# Nanobody substitutions against a Fusobacterium KTSC domain-containing protein

Target, a KTSC domain-containing protein from Fusobacterium: MDNIFLKNLDSELLKHLEYIPDKNILVVTFQNNNEYLYENVTSEIFETLKTAKSNPLYEYSYGKCFHRLIRSFPDVYIFHKIG

Starting nanobody, numbered sequentially along the chain: QVQLQESGGGLVAAGGSLRLSCAASGNTSSIWRMGWYRQAPGKERELVASIIRGGGTDYADSVKGRFTISRDNAKNTVYLAMASLKPEDTAVYYCAAKELIIYDGPPLGVKVNDYWGQGTQVTVSS

Structure prediction before any mutation:
């Protein structure tokens, strides 16, 4: 499975995303240029995030989607600061 | 395990252009970000531009609209096209690469390594 890249997101929080489907890893570049790696991000979770701009449950927001799906569950989505 | 070679620096009149190149060699498969930093005498090293392996780019405010970072995937080379150069752009420009190594297993091992080139001088005359 090829890695999936979303760049220059229309978001006040998120700038770039890289999803590594073979390892369930999401790498996030934030608008402040901090970089984090998140484990255990399944393809279903990533697809929900990828389509956040068309999803009223997340107020059409990548940032709110990321926060509510991933950031709010740090015991599930283990994170590592990488930059 | 990664070596970076800069080229393309030199002396140029204000308003001129230069193109810097940085070729990466060695075990480059884990490099996820490459970029350019610069350091003028008496100043801290600062980010100029960077590019992630998926193509997303980041620029310092002071160079936006004048500098463009790009890469050639086949050559493992990044370029910095510098236009409308100003005397304040005078600095040593360093290529940098960031390597992300992931070791499988519960829990994952995550290691970040930074690599730096030797630097190339850019001098912009008034």
């Amino acid at each position: 499975m090829d890695n999936i890249f979303l760049k220059n997101l229309d978001s006040e929080l998120l700038k770039h995303l890289e999803y590594i489907p073979d390892k369930n890893i999401l790498v996030v570049t934030f608008q402040n240029n901090n970089e984090y790696l998140y484990e255990n991000v399944t393809s279903e979770i990533f697809e929900t995030l990828k389509t956040a701009k068309s999803n009223p449950l997340y107020e059409y927001s990548y940032g709110k989607c990321f926060h509510r799906l991933i950031r709010s569950f740090p015991d599930v989505y283990i994170f590592h600061k990488i930059g | 395990q990664v070596q970076l070679q800069e080229s393309g620096g030199g002396l140029v009149a204000a308003g001129g252009s230069l193109r810097l190149s940085c070729a990466a060699s060695g075990n480059t498969s884990s490099i996820w970000r490459m970029g350019w930093y610069r350091q003028a005498p008496g100043k801290e090293r600062e980010l100029v531009a960077s590019i992630i392996r998926g193509g997303g780019t980041d620029y310092a405010d002071s160079v936006k609209g004048r500098f463009t970072i790009s890469r050639d995937n086949a050559k493992n080379t990044v370029y910095l096209a510098m236009a409308s150069l100003k005397p304040e752009d005078t600095a040593v420009y360093y290529c940098a690469a960031k390597e992300l190594i992931i070791y499988d297993g519960p829990p994952l091992g995550v290691k970040v390594n930074d690599y730096w080139g030797q630097g190339t001088q850019v001098t912009v005359s008034s």

All structures and outcomes here were computed, and none was checked by experiment.

## Design 1: R33N+I102L

In the nanobody's CDR1, Arg33 hydrogen-bonded to target Thr29 and formed a salt bridge with Glu35. In CDR3, Ile102 lay against target Ile25 and Leu37. With both substitutions made, predicted recognition of the target deteriorated.

Asn33 kept only a hydrogen bond to Glu35, and Leu102 rested on Lys23 instead of the hydrophobic pair. Either the lost charge pairing or the shifted packing could have been responsible. The starting nanobody remained the running best.

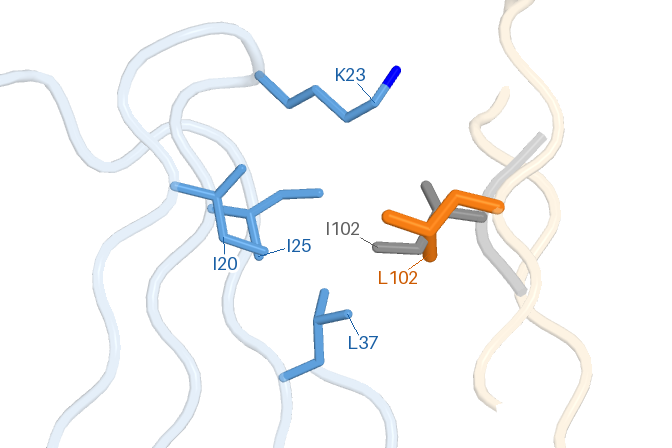
I102L near target Ile20, Lys23, Ile25 and Leu37, with the old side chain gray, the new one orange and target residues blue. Each close-up shows one of several predicted models, with close polar atoms joined by dashes; the description keeps to bonds found in a majority of the models.

## Design 2: D58F

Asp58 in CDR2 made a salt bridge with target Lys15 and a hydrogen bond to His16. The way I saw it, D58F was a large loss for predicted binding.

The nanobody could no longer be placed reliably on the target. Phenylalanine can reproduce neither polar interaction, which probably explained the drop.

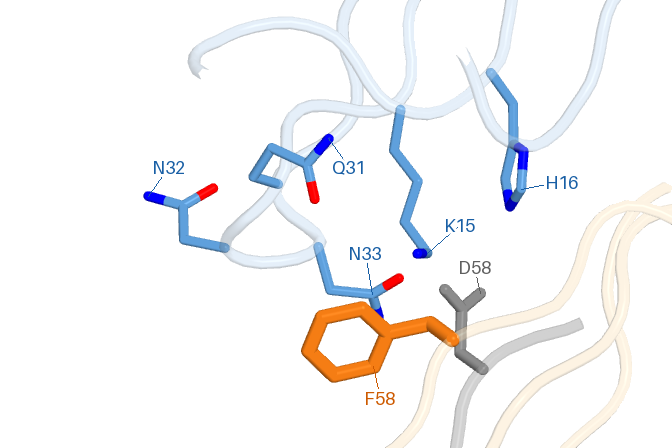
D58F with target Lys15, His16, Gln31, Asn32 and Asn33.

## Design 3: W32H

Trp32 in CDR1 hydrogen-bonded to target Glu35 and leaned on both Glu35 and Ile82. In the W32H variant, the modelled bond with the target was stronger than in the running best.

His32 preserved both interactions with Glu35 but gave up Ile82. A smaller, more polar ring may have suited this acidic neighbor, though no new contact explained the gain. W32H was carried forward.

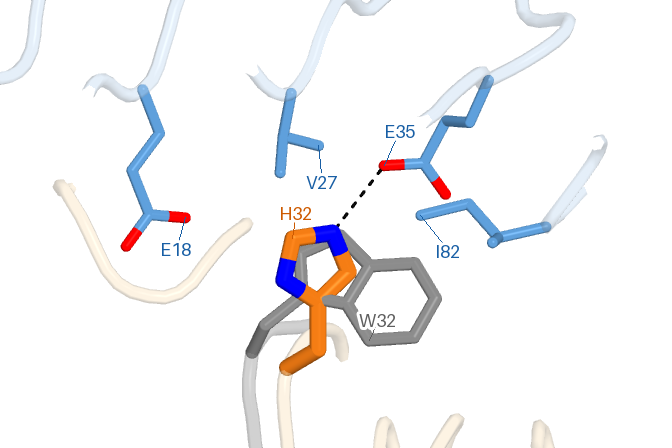
W32H with target Glu18, Val27, Glu35 and Ile82.

## Design 4: R33N+K98Y

Nanobody Arg33 engaged target Thr29 and Glu35, while Lys98 in CDR3 hydrogen-bonded to the backbone of target Ile82. The pair of substitutions, when placed in the running best, shifted predicted binding very unfavorably.

No dependable binding arrangement emerged. Removing two positive charges near Glu35 was a plausible cause, but this design could not apportion the blame.

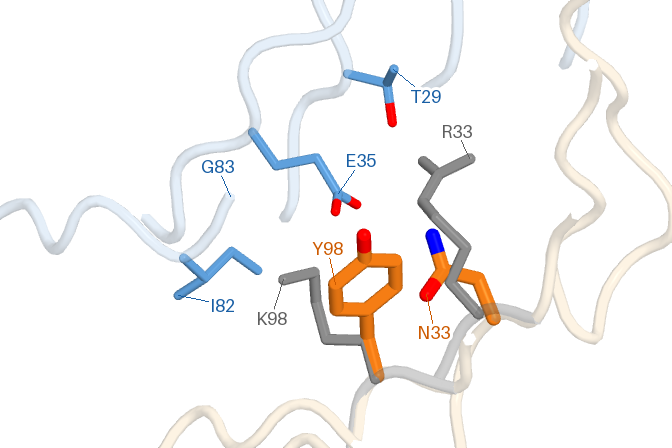
R33N+K98Y laid onto the earlier design's pose, with target Thr29, Glu35, Ile82 and Gly83.

## Design 5: G54D

Gly54 in CDR2 only grazed target Phe5 and Lys7. Once G54D was made, computed recognition declined.

Asp54 lay against Phe5, and the backbone of nanobody Leu108 gained a hydrogen bond to target Glu39, so the contacts did not account for the result. Perhaps the loop needed glycine's flexibility, or a polar group was a poor neighbor for the aromatic ring.

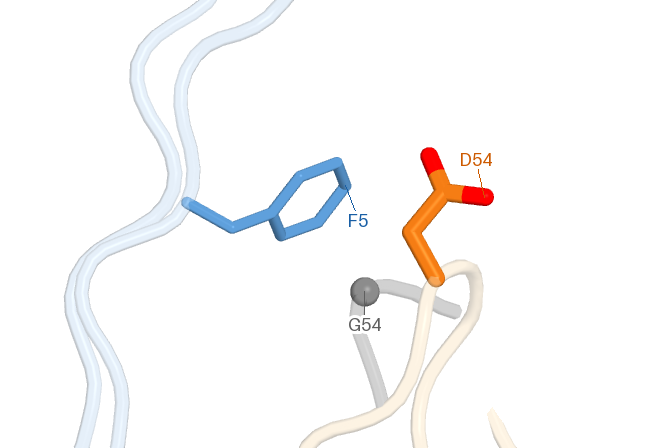
G54D beside target Phe5.

## Design 6: G55L

The next CDR2 residue, Gly55, made only glancing contact with target Lys7. I read G55L as a loss for predicted binding.

Leu55 and nanobody Ile52 both reached target Phe5, and the Leu108 backbone bonded to target Glu39. However, nanobody Arg33 lost its hydrogen bond to Thr29, and Val110 lost contact with Leu37. The added bulk may have nudged the whole nanobody into a poorer fit.

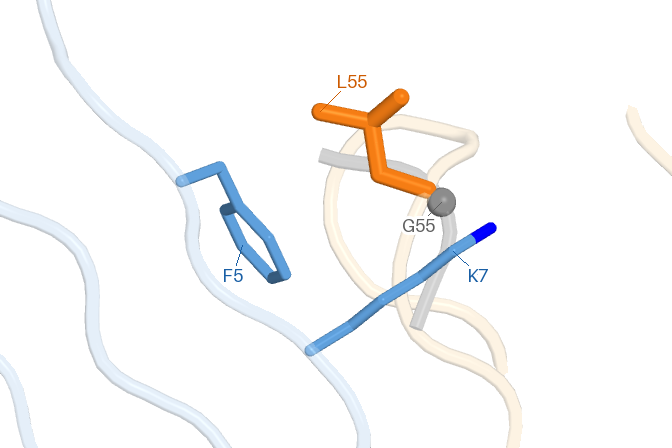
G55L with target Phe5 and Lys7.

## Design 7: I52L

Ile52 in CDR2 sat against target His16. The I52L variant was predicted to hold the target more strongly than the running best did.

Leu52 touched the same histidine, so the contacts offered no explanation. Moving the branch point one carbon away from the backbone may have eased the fit against the ring. I52L joined W32H in the running best.

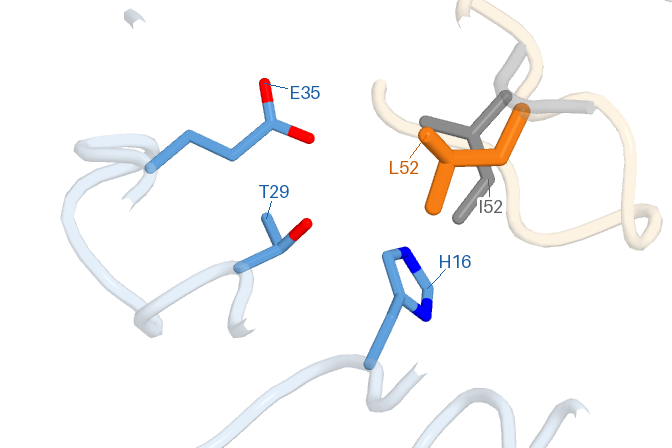
I52L with target His16, Thr29 and Glu35.

## Design 8: R33K+G54S

Nanobody Arg33 linked target Thr29 and Glu35, and Gly54 skimmed Phe5 and Lys7. Placed in the running best, R33K+G54S shifted modelled binding unfavorably.

Lys33 retained the Glu35 salt bridge but not the Thr29 hydrogen bond. Ser54 met Phe5, while nanobody Leu100 lost contact with target Leu37. Arginine's broad guanidinium group may serve two partners better than lysine's amine, but replacing Gly54 had already hurt in design 5 and could have done so again.

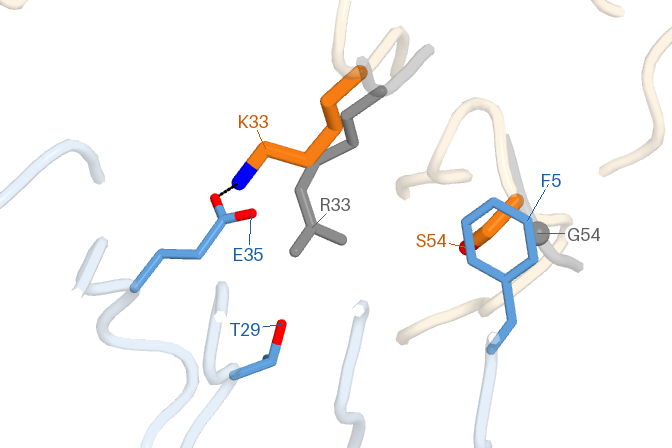
R33K+G54S with target Phe5, Thr29 and Glu35.

## Design 9: G56S+D58Q

In CDR2, Gly56 lightly brushed target Lys7 and His16. Asp58 lay against Lys15, paired with its charge and hydrogen-bonded to His16. With these substitutions, predicted recognition deteriorated sharply.

The complex had no trustworthy geometry. Glutamine can hydrogen-bond but cannot form a salt bridge, so this result and D58F both suggested a need for negative charge here. Ser56 may also have contributed.

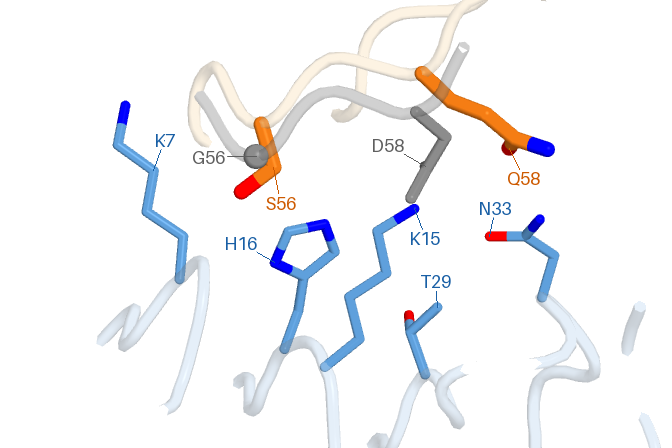
G56S+D58Q with target Lys7, Lys15, His16, Thr29 and Asn33.

## Design 10: L52I+L100I

Nanobody Leu52 contacted target His16, and Leu100 in CDR3 rested on Leu37 and Ile82. To my eye, L52I+L100I was a loss for computed binding.

Ile52 still met His16, while Ile100 reached only Ile82. Undoing the gain from design 7 could have been enough to cause the decline, leaving the effect of L100I uncertain.

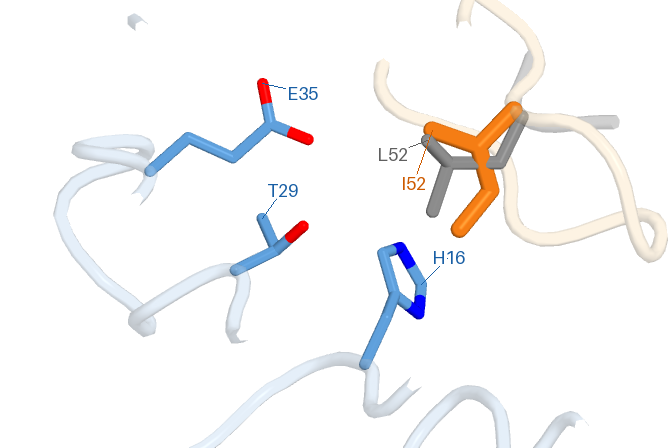
L52I with target His16, Thr29 and Glu35.

## Design 11: L108Y+D114N

In CDR3, Leu108 lay across target Ile25 and Glu39, whereas Asp114 had no consistent target contact. In this variant, the predicted bond with the target was stronger than in the running best.

Tyr108 covered Lys23 as well as Ile25 and Glu39, and its backbone hydrogen-bonded to Glu39. Asn114 still had no regular partner. Nanobody Lys98 gained a salt bridge with target Glu35, while Asp104 lost its bridge with Lys23.

The broad ring probably helped by covering more surface, although removing a negative charge at 114 might also have mattered. Both substitutions were carried forward.

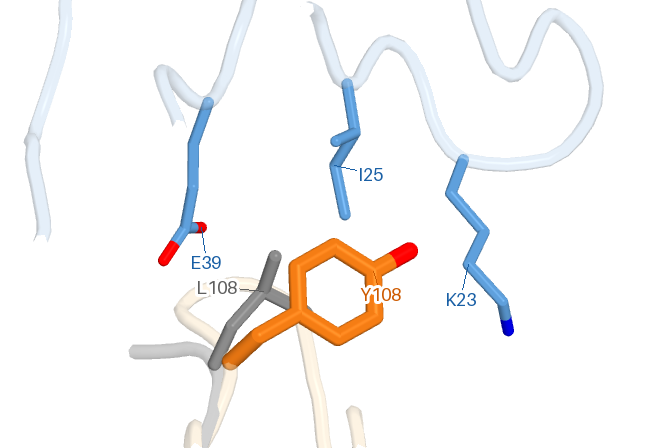
L108Y with target Lys23, Ile25 and Glu39.

## Design 12: L100A

In the new running best, nanobody Leu100 pressed against target Ile82. Introducing L100A shifted predicted binding very unfavorably.

The nanobody's position on the target became uncertain. Alanine's methyl group was probably too short to maintain an important hydrophobic contact.

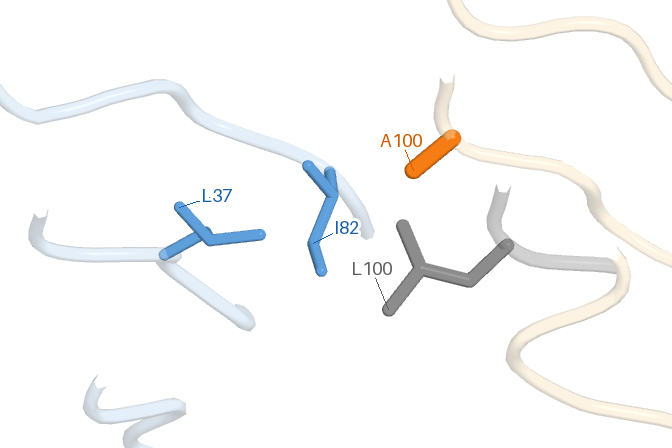
L100A with target Leu37 and Ile82.

## Design 13: T57I

Thr57 in CDR2 was only marginally in contact with target Asn8 and His16. When T57I was made, modelled recognition continued essentially unaltered.

Ile57 was just as peripheral, which probably explained why swapping a hydroxyl for hydrocarbon mattered so little. The running best kept Thr57.

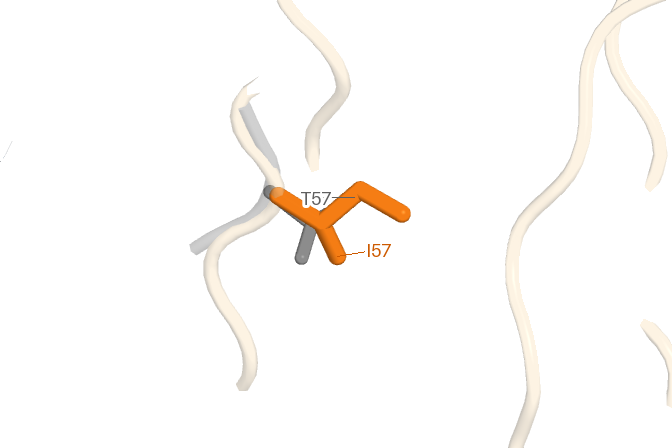
T57I, with no target residue close enough to be drawn.

## Design 14: Y108M

Nanobody Tyr108 spanned target Lys23, Ile25 and Glu39, with a backbone hydrogen bond to the last. As I saw it, Y108M was a loss for predicted binding.

Met108 kept Ile25 and Glu39 but lost the Lys23 contact and the hydrogen bond. Nanobody Asp104 recovered its salt bridge with Lys23, evidently without making up the difference. This supported the idea that the ring had helped in design 11.

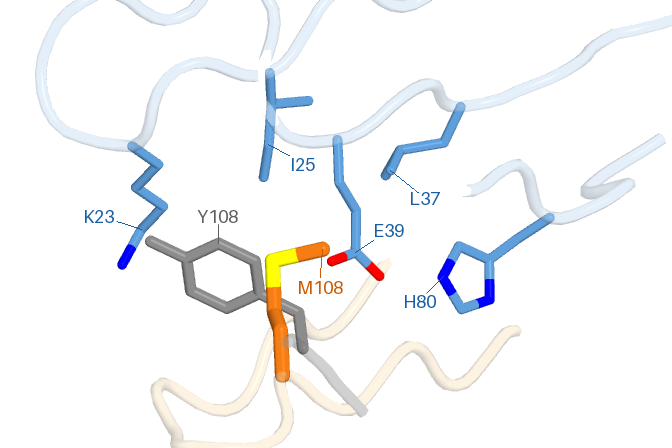
Y108M with target Lys23, Ile25, Leu37, Glu39 and His80.

## Design 15: Y108D

This substitution again replaced the nanobody tyrosine covering target Lys23, Ile25 and Glu39. In the Y108D variant, the computed bond with the target was far weaker than in the running best.

Asp108 made no lasting contact. Nanobody Lys98 lost its salt bridge with Glu35, though His32 gained a hydrogen bond to target Glu18. A short carboxylate likely could not cover Ile25 and was repelled by Glu39.

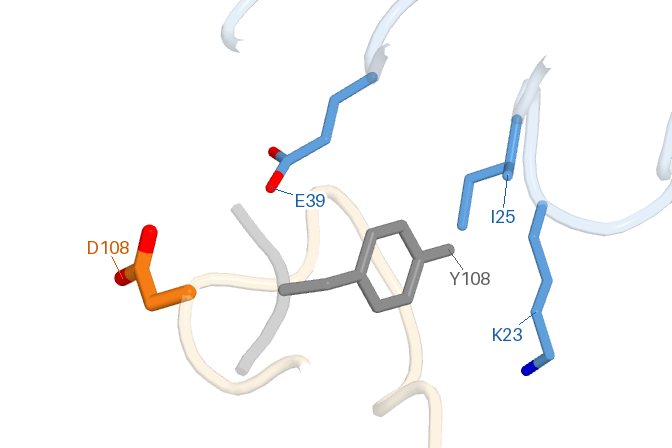
Y108D with target Lys23, Ile25 and Glu39.

## Design 16: K98I

Nanobody Lys98 formed a salt bridge with target Glu35 and a hydrogen bond to the Ile82 backbone. K98I, when placed in the running best, caused a large unfavorable shift in predicted binding.

No reliable placement was found. Isoleucine's side chain can supply neither interaction, so this result, consistent with design 4, pointed to the lysine's charged amine as an anchor.

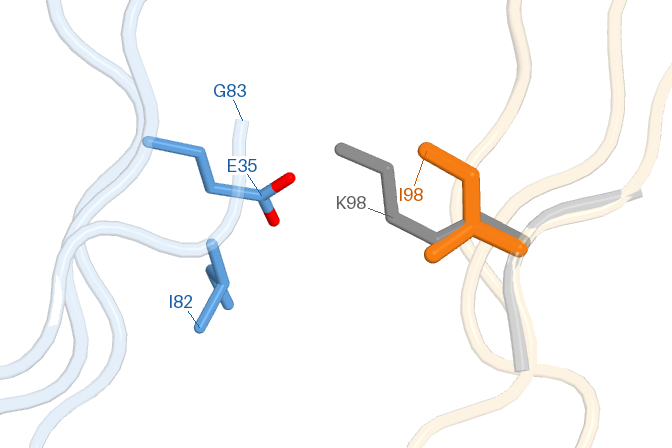
K98I laid onto the earlier design's pose, with target Glu35, Ile82 and Gly83.

## The final design and what the target wants

The best design overall was design 11, carrying W32H+I52L+L108Y+D114N. Its interface was modelled with confidence, and its predicted binding was far better than the starting nanobody's.

Final sequence: QVQLQESGGGLVAAGGSLRLSCAASGNTSSIHRMGWYRQAPGKERELVASILRGGGTDYADSVKGRFTISRDNAKNTVYLAMASLKPEDTAVYYCAAKELIIYDGPPYGVKVNNYWGQGTQVTVSS

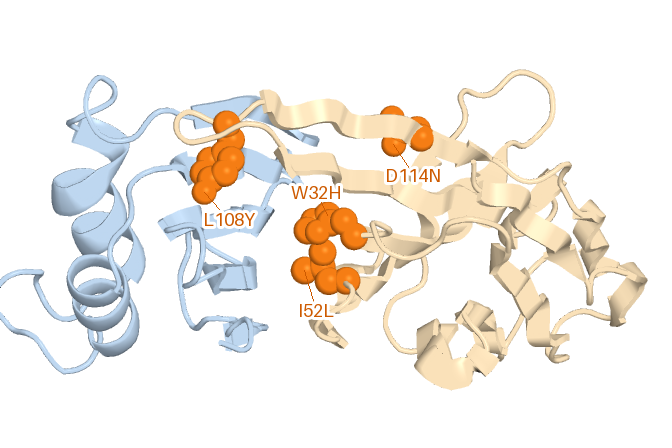
The whole final complex, with the target pale blue, the nanobody pale orange and side chains that differ from the start as orange spheres.

The predictions favored a binder that matched the charges on the target's strands. Target Glu35 was served by the nanobody's positive Arg33 and Lys98 and by a hydrogen bond from His32, which did better than tryptophan. Target Lys15 and His16 called for an acidic residue at nanobody position 58, with leucine preferred over isoleucine at 52.

They also favored hydrophobic cover from CDR3. Nanobody Leu100 and Val112 met target Ile82, Ile102 met Ile25 and Leu37, and Val110 met Leu37 and His80, although the valines were never varied. At 108, aromatic tyrosine was the best residue tried for spanning target Lys23, Ile25 and Glu39.

The substitutions to avoid, by these predictions, were those that removed the charge at nanobody 58 or 98, shrank Leu100 to alanine or put an acid at 108. Replacing Gly54 or Gly55 was also unfavorable, even when it added contacts, and every design that lost Arg33 fared worse, though always alongside another substitution.